Tuning a minibinder against a DUF4279 domain

An isoleucine on an open strand edge was the landmark of this site, offering a partner both backbone hydrogen bonds and a hydrophobic side chain. It belonged to the target, a DUF4279 domain-containing protein from the Rhizobium/Agrobacterium group. Every structure and binding outcome here came from computation rather than experiment.

Target sequence: MSDIEFEFDVLIKGEHKGAFDLFMEANPNWSCRCGKNGGFLAEPPQLAGEGVDASVFVARHVDAYAAQLSALRAIGHGHGIRIAVYVDLGRTAELSFGLKPSTMALVSALGYEADFCIYPASDHEDD

Starting minibinder, 88 residues: SLNAAFNRILREGKAVAAEAIRSGRALVRELAARFDEDADLDDPDSTLRAVIEATPRIDDAGRPYADLRIEMRAPGMKITVFYPHYLR

Predicted structure:
């Protein structure tokens, strides 16, 4: 039973309705929602994980979705890969989910920034 | 007696916030080791920066805690931690 859960999202800023609609038509298994500031958050199908390691999780999604990430890079600005991490920090004095420099360099080489948001596991289990 | 109760609440809030800051610094140091084991977060020339905030709160059961928020930045990356920290 994993103590850490991950979610992978792509955040892009700016008004991009036409180009984004074309992306969604080409990728109907992705979902999206509009951000509060006029950007959008695009979510691929989440790859079921061996994923106790954040670097492995990120690399797996980047590898699987490289073409889509490149297409989204041509739309808008402020490209970010957002990784939500749900972990039970109350049970451990030590946080361990793996952050490899090579994985972060892969994200940067695509023209994206990595944004890790770490939450208590209880926030994920509200449902 | 109201002054005594008020001062106790202030002391408890300060204690939980101080403990949360110490715990947050330990967590920041652990995370920083992933990038540079010799990182000095107090060095203004460091490529790794961290901000730690602890806001005293009381939960629904009346227990004091600190709403701990940690933000760490490095080139091309941001880590934000949200954590309710309780005294032991």
């Amino acid at each position: 039973m994993s103590d850490i859960e991950f979610e992978f999202d792509v955040l892009i800023k700016g008004e991009h309705k036409g180009a984004f609609d074309l992306f969604m038509e080409a990728n109907p298994n992705w979902s999206c929602r509009c951000g509060k500031n006029g950007g959008f958050l695009a979510e691929p199908p989440q790859l079921a994980g061996e994923g106790v390691d954040a670097s492995v999780f990120v690399a797996r999604h980047v590898d699987a979705y490289a073409a889509q990430l490149s297409a989204l890079r041509a739309i808008g600005h402020g490209h970010g890969i957002r990784i939500a991490v749900y972990v039970d920090l109350g049970r451990t004095a030590e946080l361990s989910f793996g952050l490899k420099p090579s994985t972060m360099a892969l994200v940067s080489a695509l023209g994206y920034e990595a944004d890790f948001c770490i939450y208590p596991a209880s926030d994920h289990e509200d449902d | 007696s109201l002054n005594a109760a008020f001062n106790r609440i202030l002391r408890e809030g300060k204690a939980v916030a101080a403990e949360a800051i110490r715990s947050g610094r330990a967590l920041v140091r652990e995370l920083a080791a992933r990038f540079d084991e010799d990182a000095d977060l107090d060095d203004p020339d460091s490529t790794l920066r961290a901000v730690i905030e602890a806001t005293p709160r009381i939960d629904d059961a009346g227990r004091p805690y600190a709403d701990l928020r940690i933000e760490m930045r490095a080139p091309g990356m941001k880590i934000t931690v949200f954590y309710p920290h309780y005294l032991r």

The binder began with its fourth strand laid along that edge. Binder Gly76, Lys78, Thr80 and Phe82 formed a ladder of backbone hydrogen bonds with target Ala114, Phe116 and Ile118, while binder Met77, Ile79 and Val81 supplied nonpolar packing between the rungs. Each step made one or more substitutions in the best design so far, called the incumbent, and was judged against it.

The predicted outcome of the first step, Lys78Met, was no real change in binding. Lys78 had held target Ala114 and Phe116 through its backbone, which methionine could in principle do too, although the variant could not be placed reliably on the target. The starting design remained the incumbent.

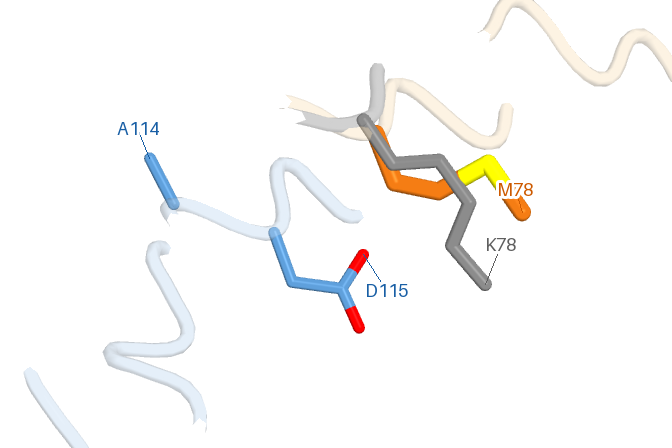
Lys78Met, with the old side chain in gray, the new one in orange, and target Ala114 and Asp115 in blue. Here and below, any dashes link polar atoms that lie close in one sampled model; the text goes by what most predictions agree on, which may be fewer bonds.

Given Arg34Leu, Gly76Leu and Tyr83Asp together, the binder was expected to bind worse. Arg34, on the first strand, had only grazed target Leu95 and Ser96. The loop residue Gly76 had bonded to target Ala114, and Tyr83 had rested on target Leu89 while hydrogen bonding to the Gly90 backbone. With no dependable structure, the loss could not be traced to any one substitution, and all were dropped.

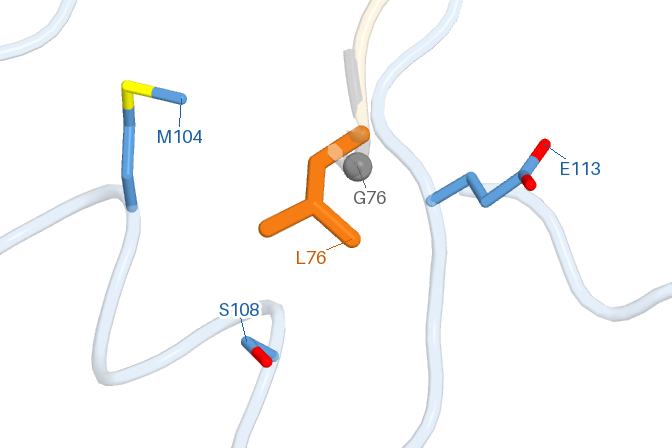
Gly76Leu, with target Met104, Ser108 and Glu113.

The Ile79Leu variant seemed, in the prediction, to bind less strongly than the incumbent. Ile79 had nestled against target Phe116 and Ile118. Leucine is equally large but branches farther from the backbone and favors strands less, so shape may have mattered, though its own contacts were uncertain. Isoleucine stayed.

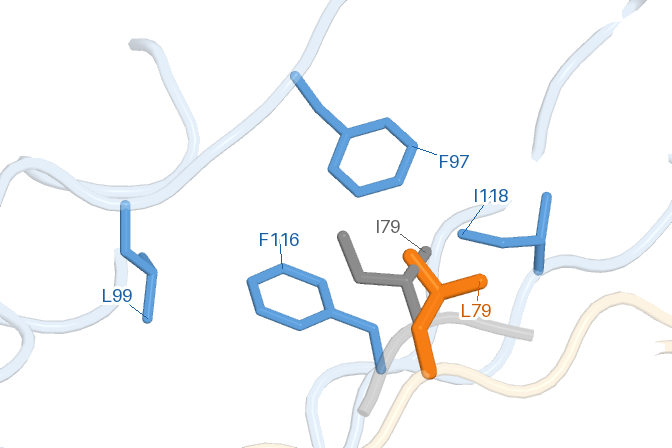
Ile79Leu, with target Phe97, Leu99, Phe116 and Ile118.

In the modelled complex, Val81Tyr was an affinity-reducing change. The compact valine had sat against target Ile118, and a bulky aromatic ring may have been hard to fit so near the paired strands. No trustworthy arrangement emerged to confirm this, and valine was kept.

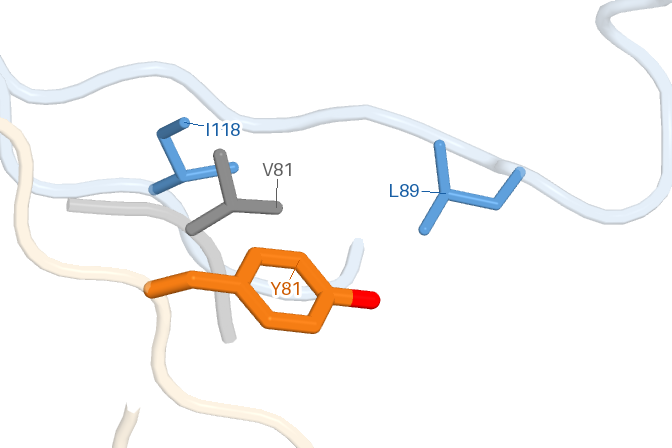
Val81Tyr, with target Leu89 and Ile118.

Judged against the incumbent, the Leu27Met variant's predicted hold was neither firmer nor looser. Leu27, on the first strand, had only brushed target Leu95, so exchanging one nonpolar side chain for another probably put little at stake. The methionine's contacts were unresolved, and it was not adopted.

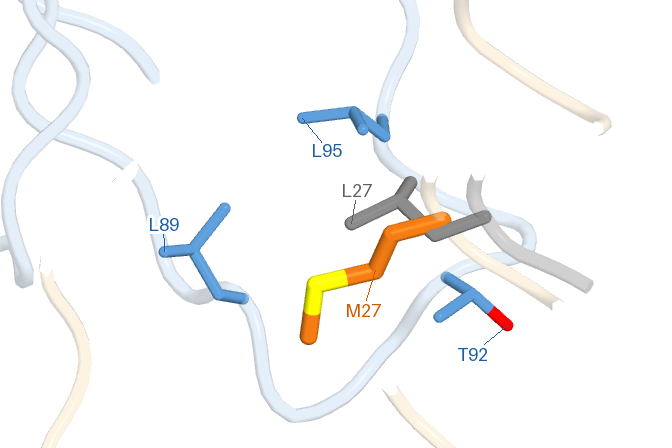
Leu27Met, with target Leu89, Thr92 and Leu95.

The takeaway for Met77Ile was that computed binding improved. Both side chains, on the fourth strand, lay against target Met104 and Phe116, so the contacts alone did not explain the gain. The stiffer, strand-favoring isoleucine may have steadied the pairing in this arrangement. The variant became the incumbent.

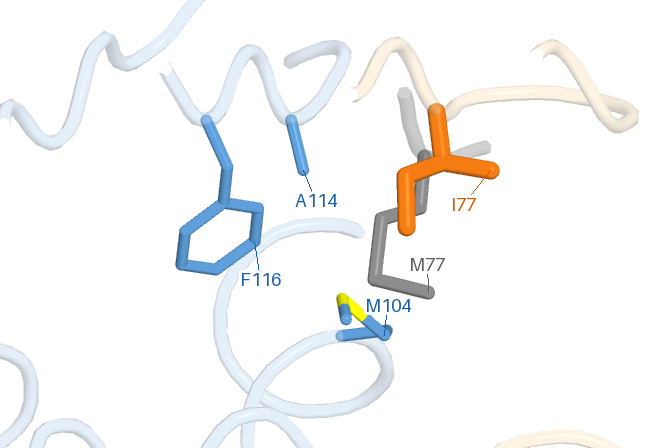
Met77Ile, with target Met104, Ala114 and Phe116.

The outcome of Tyr83Asp alone was a large loss of predicted binding. Tyrosine had provided packing against target Leu89 and a hydrogen bond to the Gly90 backbone. A short, charged aspartate presumably could not replace these as the binder then sat, though the variant gave no clear structure. It was set aside.

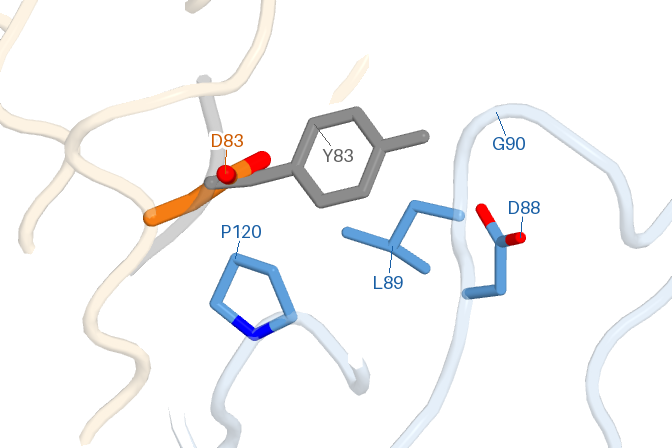
Tyr83Asp, with target Asp88, Leu89, Gly90 and Pro120.

With Lys78Val, the binder was predicted to bind the target worse. Valine usually suits a strand and could in principle have kept the backbone bonds to target Ala114 and Phe116, but the modelling settled on no placement. Strand preference was apparently not enough here, and lysine stayed.

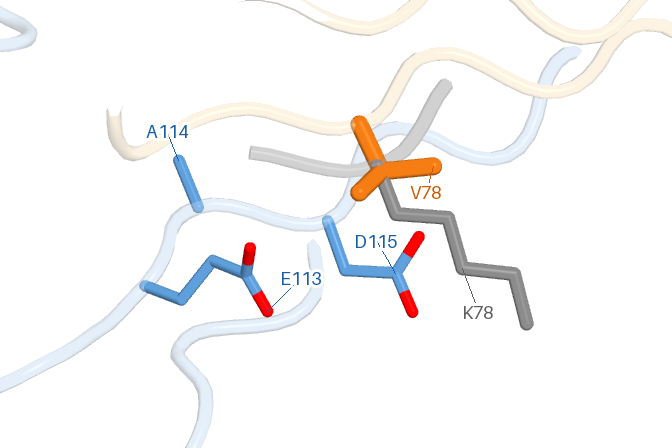
Lys78Val, with target Glu113, Ala114 and Asp115.

The Lys78Ile variant appeared, by computation, to bind less strongly than the incumbent. The fate of the same backbone bonds was again unclear. Since methionine had been tolerated while valine and isoleucine were not, this position may have disfavored branching close to the backbone. The incumbent was unchanged.

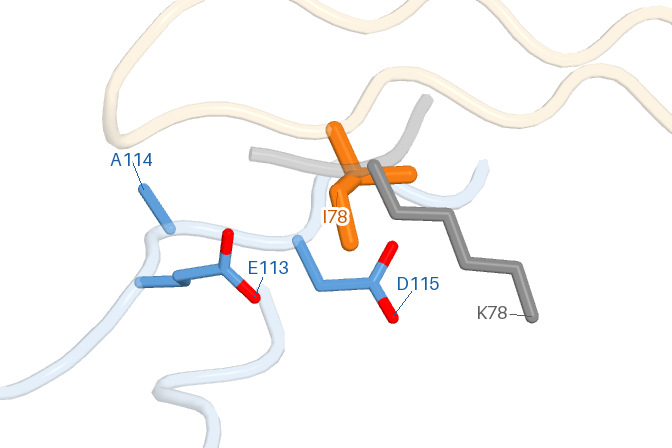
Lys78Ile, with target Glu113, Ala114 and Asp115.

Together, Leu31Met, Lys78Glu and Tyr83Trp sharply reduced the modelled affinity. In the incumbent, Leu31 on the first strand had only skimmed target Leu95 and Leu99. Glutamate at binder position 78 may have been repelled by nearby target Glu113 and Asp115, and tryptophan may have fitted poorly where tyrosine met target Leu89 and Gly90. Neither idea could be checked without a reliable structure or separate variants, and the set was discarded.

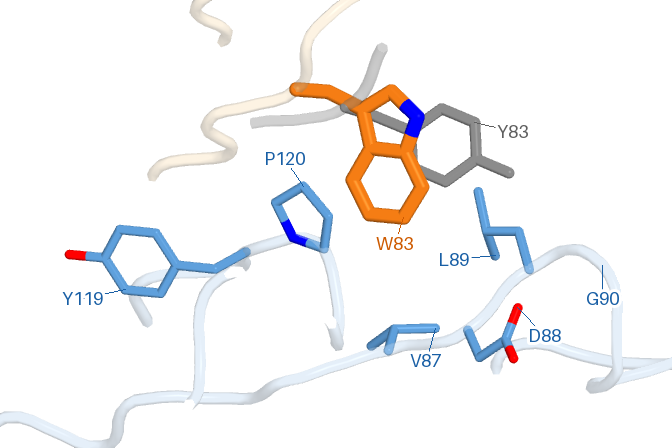
Tyr83Trp, with target Asp88, Leu89, Gly90, Tyr119 and Pro120.

Compared with the incumbent, the Phe82Val variant's computed grip was about the same. Like phenylalanine, valine made a backbone bond with target Ile118 and leaned on Tyr119. That suggested the aromatic ring was dispensable at this rung of the ladder, but with nothing gained, Phe82 remained.

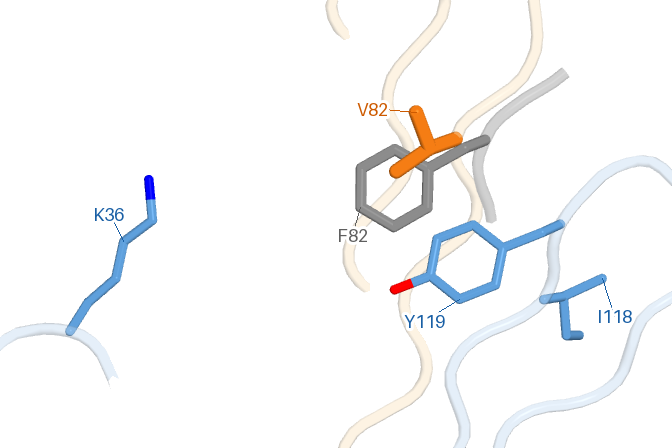
Phe82Val, with target Lys36, Ile118 and Tyr119.

For Leu31Glu, Ile77Met and Tyr83Asp in combination, the takeaway was that predicted binding improved greatly. The binder shifted on the target. Glu31 made no lasting contact, the restored Met77 lay against target Met104 and Ala114 instead of Met104 and Phe116, and Asp83 still touched target Leu89 but lacked the bond to Gly90. Elsewhere, Leu2 on the binder's first helix gained packing against target Leu99, Lys100 and Pro101.

This variant became the incumbent, even though it undid an earlier gain and included a substitution that had fared badly alone. The new seating plausibly changed what each position needed. No single substitution could take the credit, and the step showed how poorly separate effects can forecast a combination.

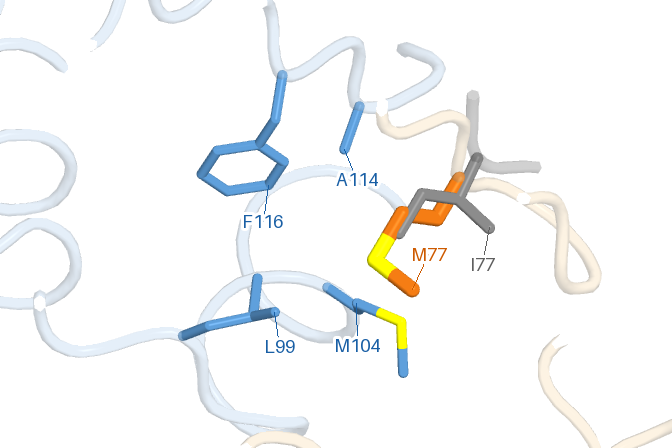
Ile77Met, with target Leu99, Met104, Ala114 and Phe116.

The computed outcome of Leu2Ala, Lys78Arg and Phe82Val was a large loss of binding. Alanine would lack the reach of Leu2 toward target Leu99, Lys100 and Pro101, making it a reasonable suspect. However, the other substitutions both fell on rungs of the strand ladder, and Phe82Val had been neutral only before the shift. The variant's geometry was uncertain, and none of the three was kept.

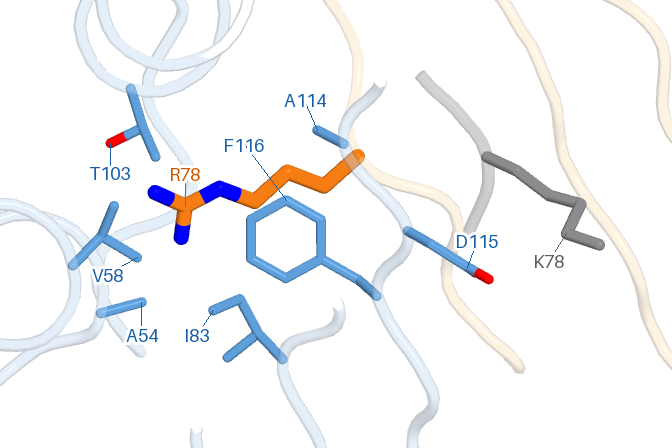
Lys78Arg, laid onto the earlier design's pose, with target residues including Ala114, Asp115 and Phe116.

Given Asn7Arg, Met77Phe and Ile79Ala, the binder was expected to bind far worse. Asn7, on the first helix, had lain against target Glu94 and Leu95 and bonded to the Leu95 backbone. Met77 had met target Met104 and Ala114, while Ile79 had covered target Leu99, Phe116 and Ile118. A lost hydrogen bond, a crowded ring or a hollow left by alanine could each have contributed, but no credible structure told them apart. The incumbent stood.

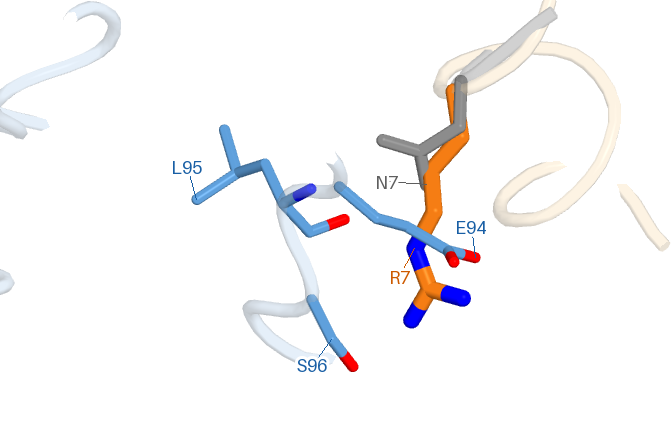
Asn7Arg, laid onto the earlier design's pose, with target Glu94, Leu95 and Ser96.

The Asn3Glu variant seemed, in the model, to bind more strongly than the incumbent. Asn3, on the first helix, had made only glancing contact with the target loop between Glu94 and Leu99. Glutamate hydrogen bonded to target Ser96 and to the backbone of Phe97, Gly98 and Leu99, and also rested against Ser96 and Leu99. Its extra length probably brought the carboxylate within reach of the loop's backbone NH groups, which are natural partners for a negative charge. Glu3 was carried forward in the new incumbent.

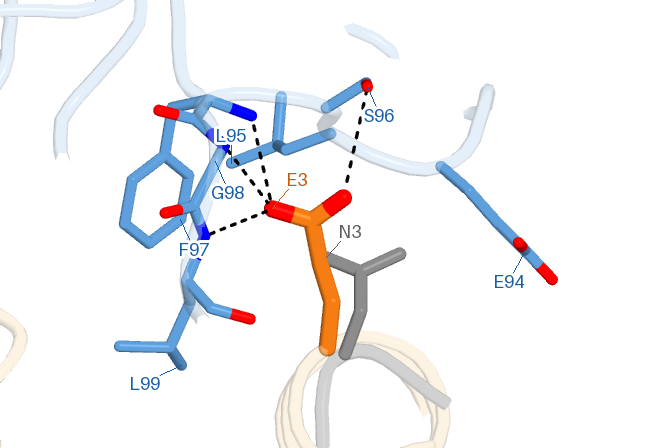
Asn3Glu, with target Glu94, Leu95, Ser96, Phe97, Gly98 and Leu99.

In the predicted complex, Lys14Gln was an affinity-neutral change. Lys14, farther along the same helix, had bonded to the backbone of target Leu89, whereas glutamine only brushed Leu89, Thr92 and Ala93. Binder Glu3 also lost its bond to target Ser96, while binder Phe6 gained packing against target Ile118. These changes may have offset one another, and lysine was retained.

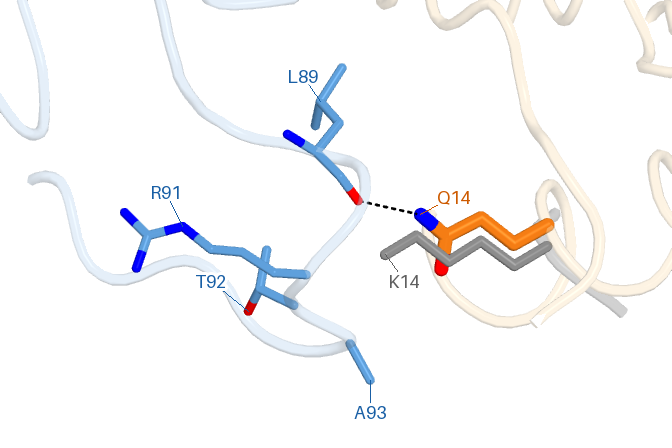
Lys14Gln, with target Leu89, Arg91, Thr92 and Ala93.

Set against the incumbent, the Val51Arg variant's modelled hold was neither tighter nor weaker. Neither residue at this second-strand position kept in touch with the target, which probably explained why a large change in size and charge mattered so little. The substitution was not taken up.

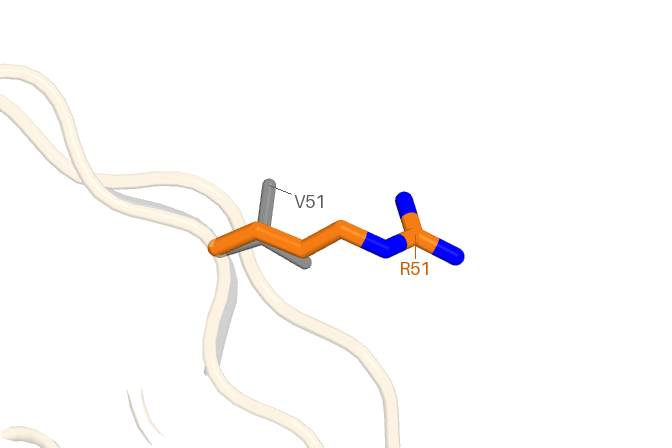
Val51Arg, with no target residue close enough to be drawn.

The takeaway for Ile79Leu, now made in the shifted binder, was that predicted binding deteriorated severely. Ile79 had been lodged against target Leu99, Phe116 and Ile118, and the leucine variant could not be positioned with any certainty. Leucine had thus fallen short in both arrangements, suggesting that this patch needed isoleucine's shape as well as its hydrophobicity. Ile79 stayed.

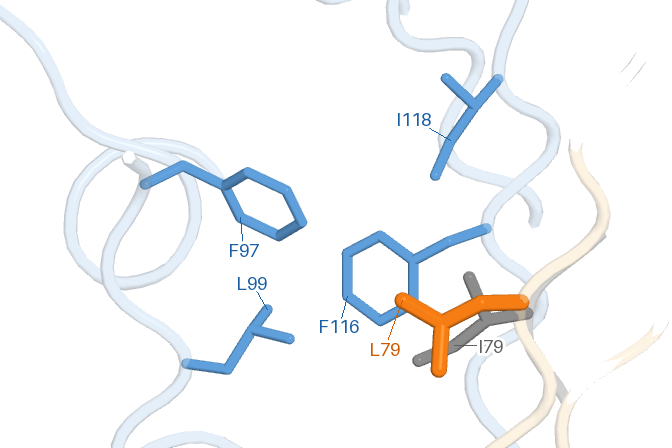
Ile79Leu, with target Phe97, Leu99, Phe116 and Ile118.

The best design overall was the incumbent established by Asn3Glu. It differed from the start by Asn3Glu, Leu31Glu and Tyr83Asp, position 77 having returned to methionine. It was predicted to bind far better than the starting design, and its interface was modelled with confidence.

Final sequence: SLEAAFNRILREGKAVAAEAIRSGRALVREEAARFDEDADLDDPDSTLRAVIEATPRIDDAGRPYADLRIEMRAPGMKITVFDPHYLR

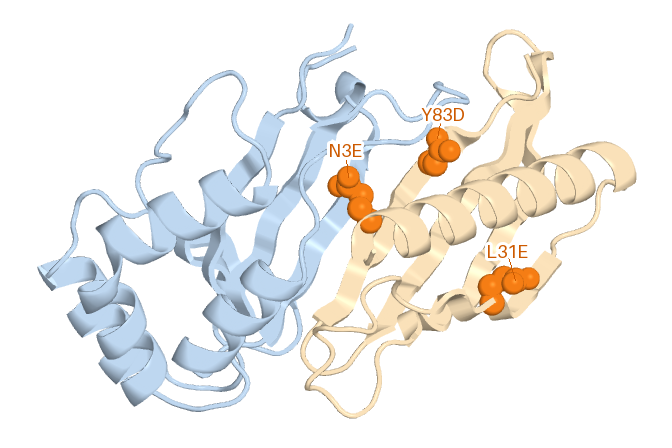
The whole final complex, with the target in pale blue, the binder in pale orange and the side chains that differ from the start as orange spheres.

The predictions favored a binder that held this target with both a strand and a helix. Along the strand, binder Gly76, Lys78, Thr80 and Phe82 paired with the backbone of target Ala114, Phe116 and Ile118. Nonpolar binder side chains completed the seam, with Met77 on target Met104, Ile79 on Leu99, Phe116 and Ile118, a compact Val81 on Leu89 and Ile118, and Pro84 on Pro120. Before the shift, position 78 also accepted methionine and position 82 valine.

On the helix, the predictions favored a glutamate at position 3 to gather hydrogen bonds from the target loop between Ser96 and Leu99. Around it, hydrophobic Leu2, Phe6 and Leu10 covered the target from Leu95 to Pro101. Binder Asn7 and Lys14 bonded to the target backbone, and binder Arg11 formed a salt bridge with target Glu94.

The substitutions to avoid, by these predictions, were leucine at binder position 79, tyrosine at 81, and valine or isoleucine at 78, along with the combinations that trimmed Leu2 or Ile79 to alanine. Aspartate at 83 was favored only alongside Glu31 and Met77, in the shifted arrangement where the helix lay against the target's loop.